# Fitting a minibinder to a bacterial cytochrome P460 domain

How do you grip a surface built largely from loops, where proline rings and other greasy groups sit among polar side chains and exposed backbone? A binder has to cover the nonpolar patches without leaving buried polar groups short of partners. This site on a bacterial cytochrome P460 domain-containing protein poses that problem for a 63-residue minibinder made of two helices and a connecting loop. All structures and outcomes here are computed predictions, not measurements.

Target sequence: MKKAVPIILFLALLSCQRAQEPSSPAPLLISSDQQLFMLITQQQPFAGYRLFPNADSVVSGTLNGSNAHQPVVRVVMNPMGISALPEGRAPDGLSFPDGSVILKEIRIDGAASLYAVMYKERNNPLSSGGWLWAEFKPDGAVVFSIQKMGDGCISCHAREQGPQHDHVRTFERQNR

Starting binder: SQEKQQKIQELYAQFWQFYLDLEERAIEGGGDAEDVWLSKEDAKALRAAAKQAQQDIEKVLAQ

The two are predicted to dock like this:
Amino acid sequence: MKKAVPIILFLALLSCQRAQEPSSPAPLLISSDQQLFMLITQQQPFAGYRLFPNADSVVSGTLNGSNAHQPVVRVVMNPMGISALPEGRAPDGLSFPDGSVILKEIRIDGAASLYAVMYKERNNPLSSGGWLWAEFKPDGAVVFSIQKMGDGCISCHAREQGPQHDHVRTFERQNR
Amino acid sequence: SQEKQQKIQELYAQFWQFYLDLEERAIEGGGDAEDVWLSKEDAKALRAAAKQAQQDIEKVLAQ
């Protein structure tokens, strides 16, 4: 006989939650913008980062009319990030390991103007899509804080092939 | 937790040095330091080292 199971179809999907409570039992590795800036400039200086597979050294233009990341960008990864792509391909279901840094250097007239940073730490309560999202001036001034949890960043990074490449869309710009 | 952070930094530094050793091998083979590609064997070693570093860091965080 047919079982009478109440359909618990929630409209709760229409009520988006901004942030979830942190539940980490261990200390967070990155908990401030200053720690992240020190990571990319002192502890793992981005001068030692490398281009991802088959990348052009710089790229011009914008993604779909966005003002983000223009006019000229250079995208580099730390060795942890490179370990996810050592064969020069971005596989479907790509997942960067915790500790991966992807840094986009925005240049104006050949000079660094802004650092856009993605730092992978899945269990960090400030993460969105497993990434901390930040932007810094070269002198360390915070332009976009990790405290904003990638608001506005992840909605663009979740488009098209982003979900297949762990919210990393640079492969779409490089066509390599 | 300053002790945990220091241990984690040491694990990352060890992994970074391992990567630099692989990169040096690739450069000696004629690569460009900015756009260096590892051999298939070294790429596999890098993935294994990254997994090990992550496991070691997770153990430190769990203490």
């Amino acid at each position: 006989m047919k079982k009478a199971v109440p359909i618990i179809l929630f409209l709760a999907l229409l009520s988006c939650q901004r942030a979830q409570e942190p539940s980490s039992p261990a200390p967070l590795l990155i908990s401030s913008d200053q720690q992240l800036f020190m990571l990319i400039t002192q502890q793992q200086p981005f001068a030692g980062y490398r281009l991802f597979p088959n990348a052009d050294s710089v790229v011009s233009g914008t993604l779909n009319g966005s003002n983000a990341h223009q006019p000229v960008v250079r995208v580099v990864m730390n060795p942890m990030g490179i370990s996810a792509l050592p064969e020069g391909r971005a596989p479907d279901g790509l997942s960067f390991p915790d500790g991966s840094v992807i840094l986009k250097e925005i240049r104006i007239d050949g000079a660094a103007s802004l650092y856009a940073v993605m730092y992978k730490e899945r269990n960090n309560p400030l993460s969105s899509g497993g990434w901390l999202w930040a932007e810094f001036k070269p002198d360390g001034a915070v332009v976009f804080s990790i405290q904003k949890m990638g608001d506005g960043c992840i909605s663009c990074h979740a488009r098209e092939q982003g979900p297949q490449h762990d919210h990393v869309r640079t492969f779409e710009r490089q066509n390599r | 937790s300053q002790e945990k952070q220091q241990k984690i930094q040491e694990l990352y530094a060890q992994f970074w040095q391992f990567y630099l050793d692989l990169e040096e091998r690739a450069i000696e083979g004629g690569g460009d330091a900015e756009d260096v590609w590892l051999s298939k064997e070294d790429a596999k070693a890098l993935r294994a080292a990254a997994k090990q570093a992550q496991q070691d860091i997770e153990k430190v965080l769990a203490q």

At the start, the aromatic residues of helix 1 gather around target P79, the loop runs past target R50 and L51, and helix 2 lies along target S83, P86 and P97. Residues belong to the binder unless marked as the target's. Each mutant is made from the best design so far and compared with it.

## W37Q

For binding to the target, W37Q is predicted to be highly beneficial. The loop tryptophan has no lasting contact, whereas glutamine hydrogen-bonds to target N54. The likely gain comes from trading an idle ring for an amide with a polar partner. Q37 is carried forward.

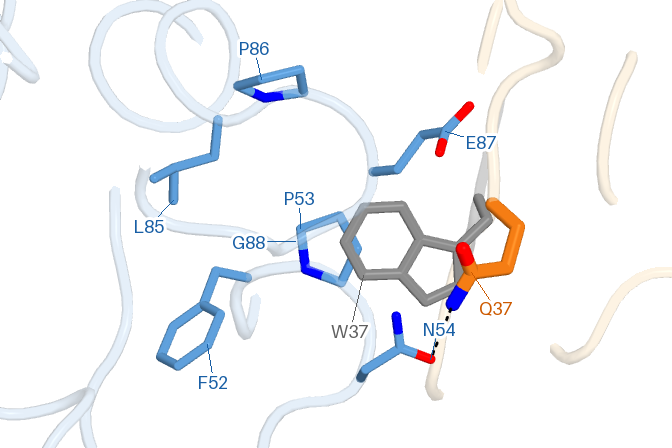
W37Q near target P53 and N54, with the old side chain gray, the new one orange and target residues blue. Only one of the repeated predictions is pictured each time, with dashes for its possible hydrogen bonds; only those that persist from model to model count as bonds in the text.

## W16S and Q37T

In the model, W16S with Q37T badly hinders binding. On helix 1, W16 spreads over target Q44, G48, Y49 and P79, while serine only grazes the proline. In the loop, threonine loses the bond to target N54 and just brushes target P53. Either loss could be responsible.

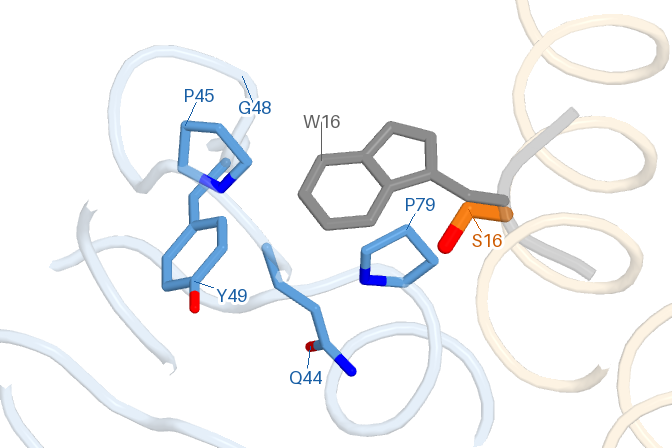
W16S beside target Q44, G48, Y49 and P79.

## Y19Q

After Y19Q, the predicted interface is far less stable. This helix 1 tyrosine rests against target R50 and P79, both good partners for an aromatic face. The mutant cannot be placed reliably, so blaming lost ring packing is only an inference.

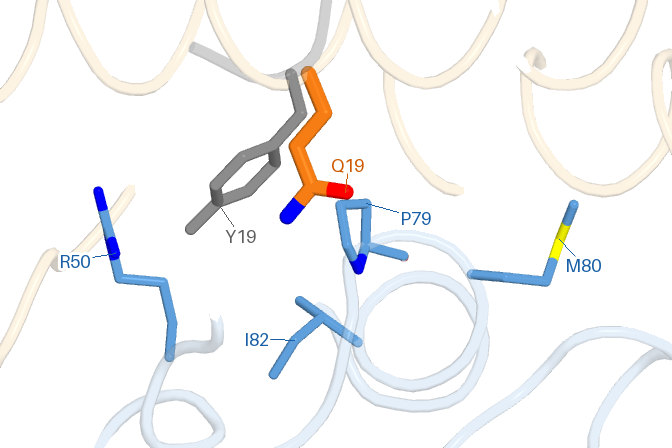
Y19Q with target R50, P79, M80 and I82.

## E34Y

In terms of predicted binding, E34Y is a long step backward. The loop glutamate only skims target L51, while tyrosine packs against target L51 and R74 and hydrogen-bonds to the arginine. Those added contacts do not explain the drop, though losing a negative charge near that arginine might.

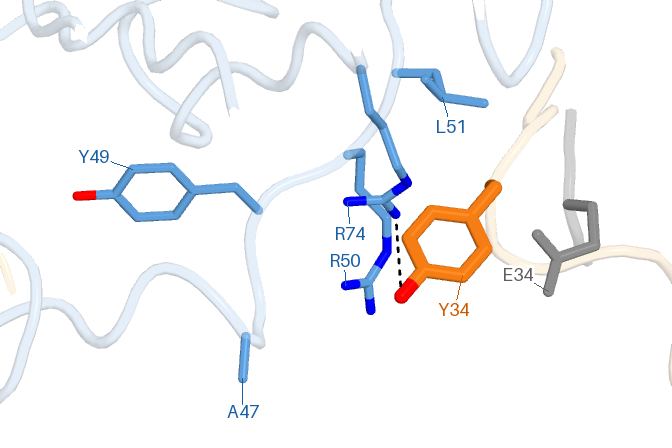
E34Y near target R50, L51 and R74.

## L46T

With L46T, binding is expected to deteriorate sharply. Both side chains reach target S83 from helix 2, but Y19 loses its packing against target R50 in the mutant. Threonine is shorter, more polar and less comfortable in a helix, so it may support the surrounding interface poorly.

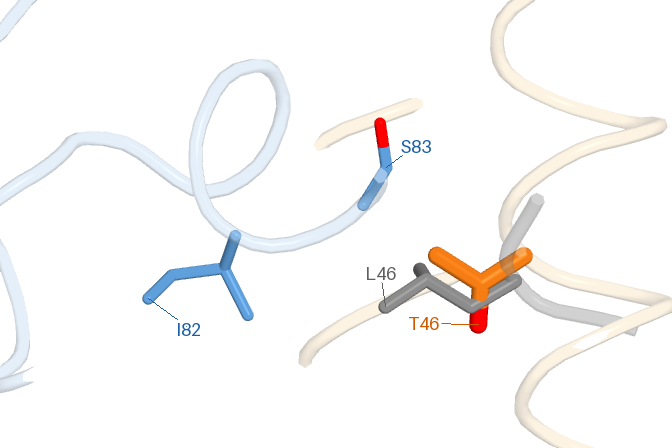
L46T against target I82 and S83.

## Y12Q

Set against the best design so far, Y12Q ranks about equally for predicted binding. The helix 1 tyrosine lies on target M80 and G99, whereas glutamine makes only glancing contact with target L29 and Q44. The ring's packing appears dispensable, but with nothing gained, Y12 stays.

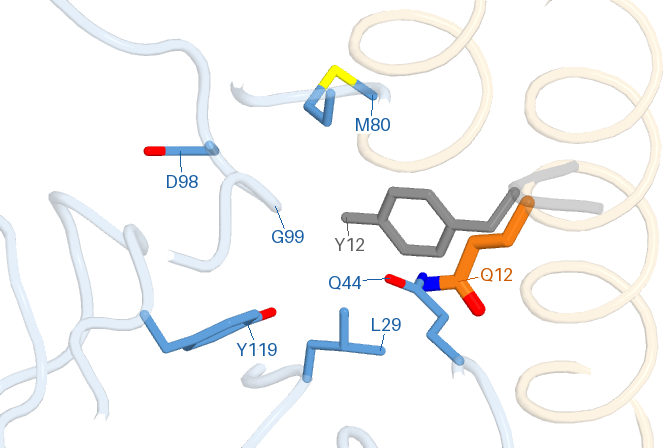
Y12Q among target L29, Q44, M80 and G99.

## W16K and Y19F

Together, W16K and Y19F are detrimental to modelled binding. Lysine reduces the broad footprint of W16 to a light touch on target P79. Phenylalanine keeps the contacts with target R50 and P79 and adds target I82. Suspicion falls on the lysine, although neither mutation is tested alone.

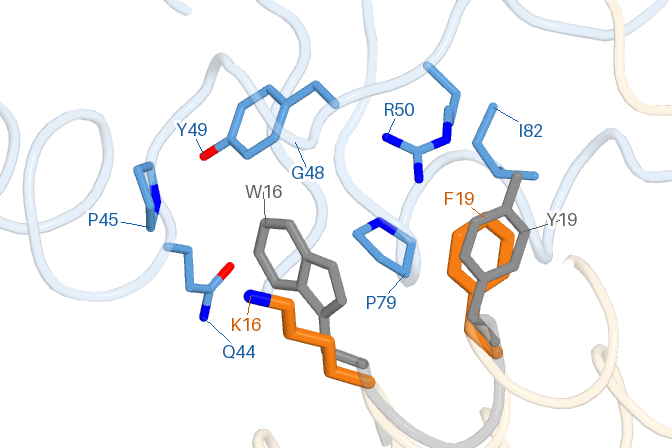
W16K and Y19F around target Y49, R50, P79 and I82.

## W16Y

For this binder, W16Y is predicted to hinder binding severely. Tyrosine holds on to target P79 but gives up target Q44, G48 and Y49. A smaller ring may fit this patch poorly, and being aromatic is evidently not enough.

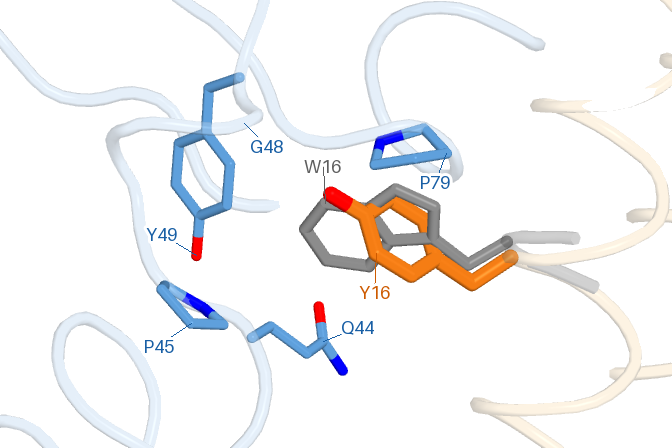
W16Y facing target Q44, G48, Y49 and P79.

## E34Q

E34Q leaves the modelled interface less stable. The faint contact with target L51 disappears, Y19 comes off target R50, and Q37 loses its bond to target N54. Since glutamine nearly preserves the shape of glutamate, I suspect the charge helps position the loop, which would also fit E34Y.

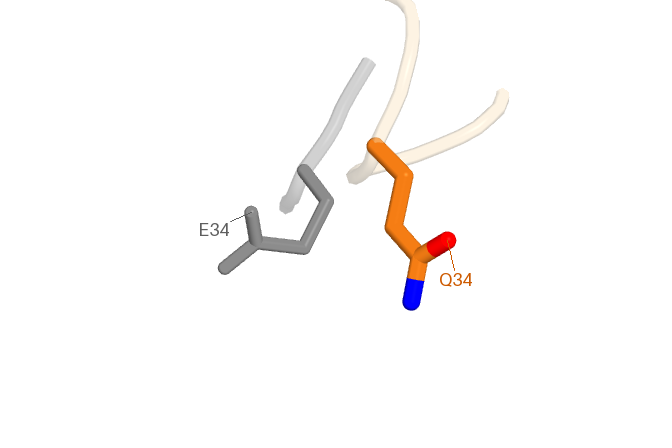
E34Q, with no target residue near enough to be drawn.

## Q54Y

For computed binding, Q54Y is a major step back from the best design so far. On helix 2, glutamine sits against target P97 and D98, while tyrosine shifts to target D98 and G99. Y12 meanwhile exchanges target G99 for target Q44. The new ring may unsettle this corner of the interface.

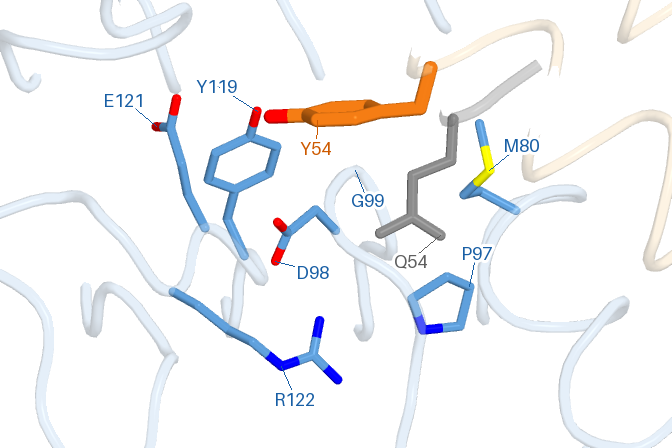
Q54Y near target P97, D98 and G99.

## Q54W

With Q54W, predicted binding persists roughly unchanged. Tryptophan also leaves target P97, but it packs against target L29, D98 and G99 and hydrogen-bonds to the aspartate. Y12 moves from target M80 and G99 to target Q44. The extra reach and hydrogen bond, both absent with tyrosine, may offset the losses. Q54 is retained.

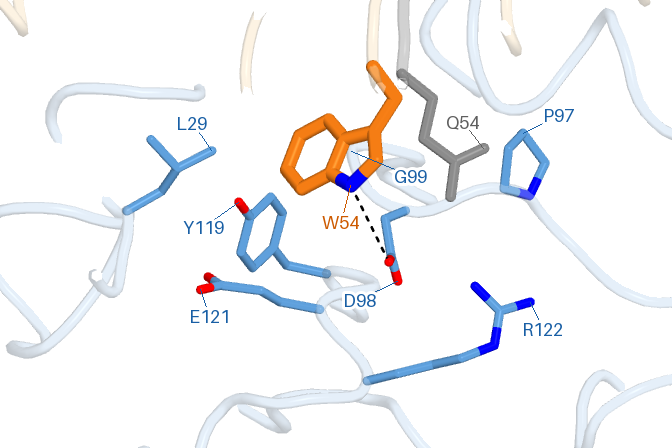
Q54W with target L29, P97, D98 and G99.

## F15R

Compared with the best design so far, F15R ranks far lower for predicted binding. From helix 1, F15 covers target P79 and M80, a nonpolar patch where a charge should be costly to bury. That reading is tentative, because the mutant has no trustworthy placement on the target.

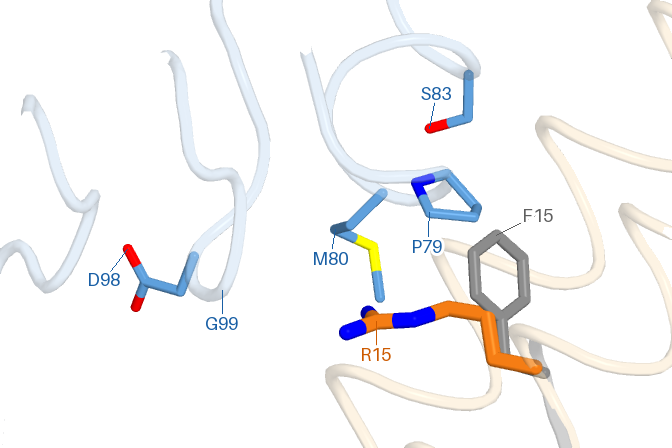
F15R laid onto the earlier design's pose, near target P79, M80 and S83.

## W16N

W16N is essentially neutral for predicted binding. Asparagine keeps target P79 and loses the rest of the tryptophan's footprint, just as tyrosine does with a much poorer result. The contacts do not explain the difference, and lost coverage cannot be the whole story at this position. W16 stays.

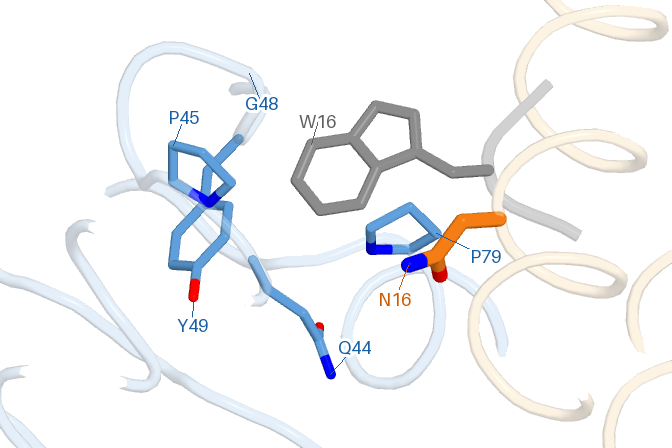
W16N beside target Q44, G48, Y49 and P79.

## E34L and D35S

The loop pair E34L and D35S greatly hinders binding in the model. Leucine, like glutamate, only grazes target L51. D35 hydrogen-bonds to the backbone of target N54; serine keeps that link, bonds to the backbone of target F52 and packs against target L51. Elsewhere, I8 loses target L29 and Y12 loses target G99. Removing negative charge may again be the trouble, but the mutations cannot be separated.

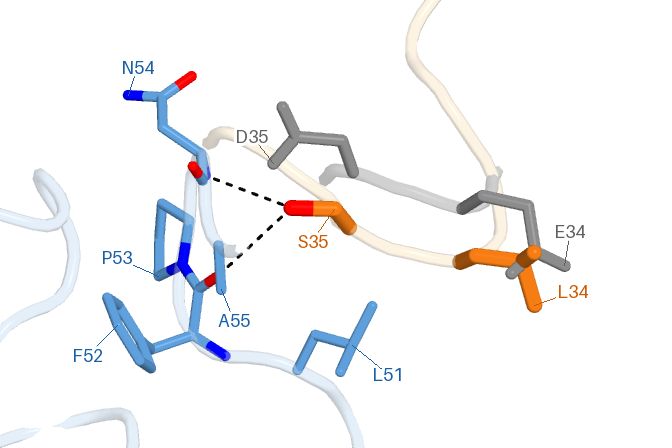
E34L and D35S along target L51, F52, P53 and N54.

## L61M

After L61M, the interface is predicted to be more stable. Near the end of helix 2, leucine packs against target P27, which methionine hardly reaches, so the contacts offer no reason for the gain. M61 is carried forward with Q37.

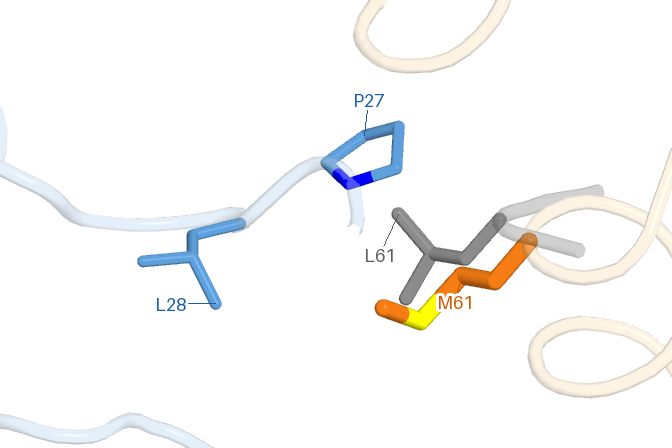
L61M next to target P27 and L28.

## K4N and F15Y

In terms of expected binding, K4N with F15Y is a large setback. Early in helix 1, asparagine loses the lysine's slight contact with target P27. Y15 still covers target P79 and M80 and adds a hydrogen bond to the proline's backbone. M61 gains target L28, while Q54 loses target P97. The new bond may not repay the cost of burying a hydroxyl, though K4N could also be responsible.

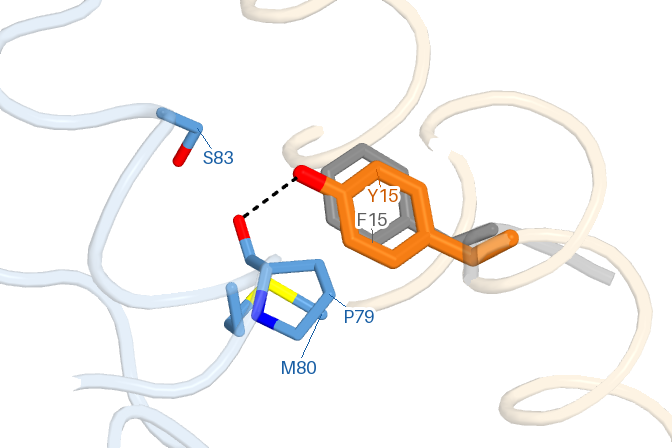
F15Y against target P79, M80 and S83.

## Q54F

For the Q54F mutant, modelled binding deteriorates steeply. Packing moves from target P97 to target D98, placing a nonpolar ring beside an acidic residue. Phenylalanine cannot supply the hydrogen bond that tryptophan makes there, which may be why it fares like tyrosine.

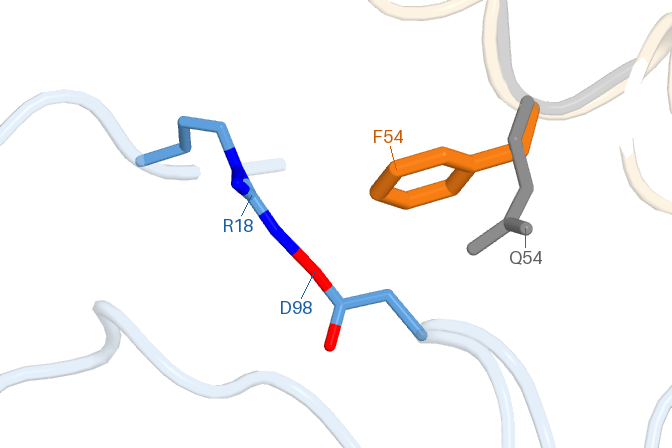
Q54F near target R18 and D98, with the old binder laid onto the new pose.

## K4Y and Q5R

Against the best design so far, K4Y with Q5R ranks higher for predicted binding. Where lysine only brushes target P27, tyrosine packs against it and hydrogen-bonds to the backbone of target L28. Arginine keeps the glutamine's packing on target L29 and adds bonds to the backbone of target L28 and L29. On helix 2, R47 gains a salt bridge to target E87. The pair seems to fasten the start of helix 1 to this target loop, though neither earns the credit alone. Both are carried forward.

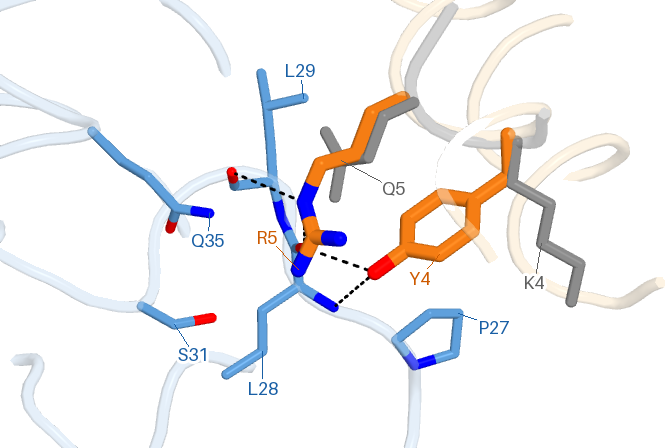
K4Y and Q5R along target P27, L28 and L29.

## D35A and A53L

D35A with A53L is computed to be detrimental to binding. In the loop, alanine trades the bond to the backbone of target N54 for packing against target L51. On helix 2, leucine settles onto target M80, which A53 scarcely reaches. E34 gains a salt bridge to target R74, but Q37 loses target N54 and Y19 loses target I82. The lost hydrogen bonds plausibly outweigh the new contacts, although either mutation could contribute. Neither is kept.

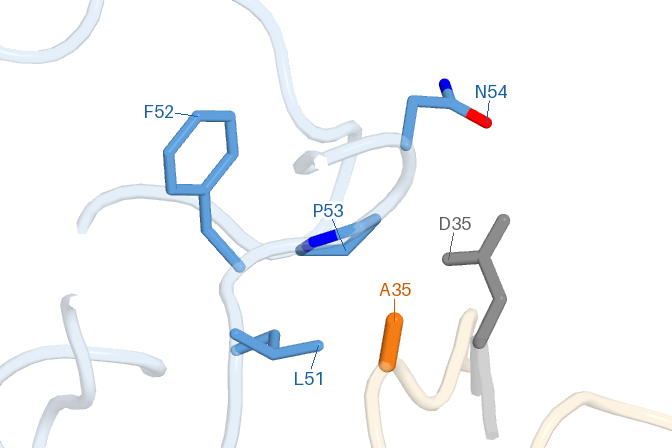
D35A beside target L51, F52, P53 and N54.

## The final design: K4Y, Q5R, W37Q and L61M

The best design overall carries these four mutations. It ranks far above the start for predicted binding, and its interface is modelled with confidence.

Final binder: SQEYRQKIQELYAQFWQFYLDLEERAIEGGGDAEDVQLSKEDAKALRAAAKQAQQDIEKVMAQ

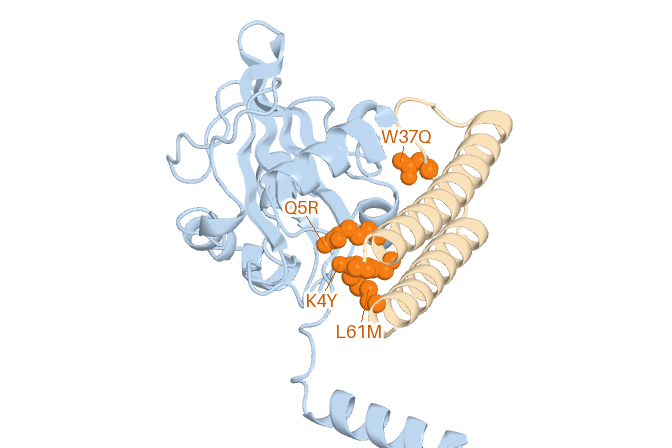
The whole final complex, with the target pale blue, the binder pale orange and the side chains that differ from the start as orange spheres.

## What this target wants

The predictions favor aromatic rings at binder positions 15 and 19, covering target P79, M80 and R50, with leucine at 46 against target S83. Arginine at 15, glutamine at 19 and threonine at 46 are choices to avoid. Tryptophan gives the broadest contact at 16, where asparagine is tolerated and tyrosine is not. Position 12 accepts glutamine as well as tyrosine.

Around that center, the models favor well-placed polar groups. In the loop, that means Q37 and D35 bonding to target N54, and an acidic residue at 34. At 54, glutamine or tryptophan, each able to hydrogen-bond to target D98, is preferred over phenylalanine or tyrosine. Along target P27 to L29, the favored combination is Y4 with R5, offering packing and backbone hydrogen bonds, plus methionine at 61. Avoid trading the loop's charges and hydrogen bonds for extra packing, since more contact does not reliably mean better predicted binding.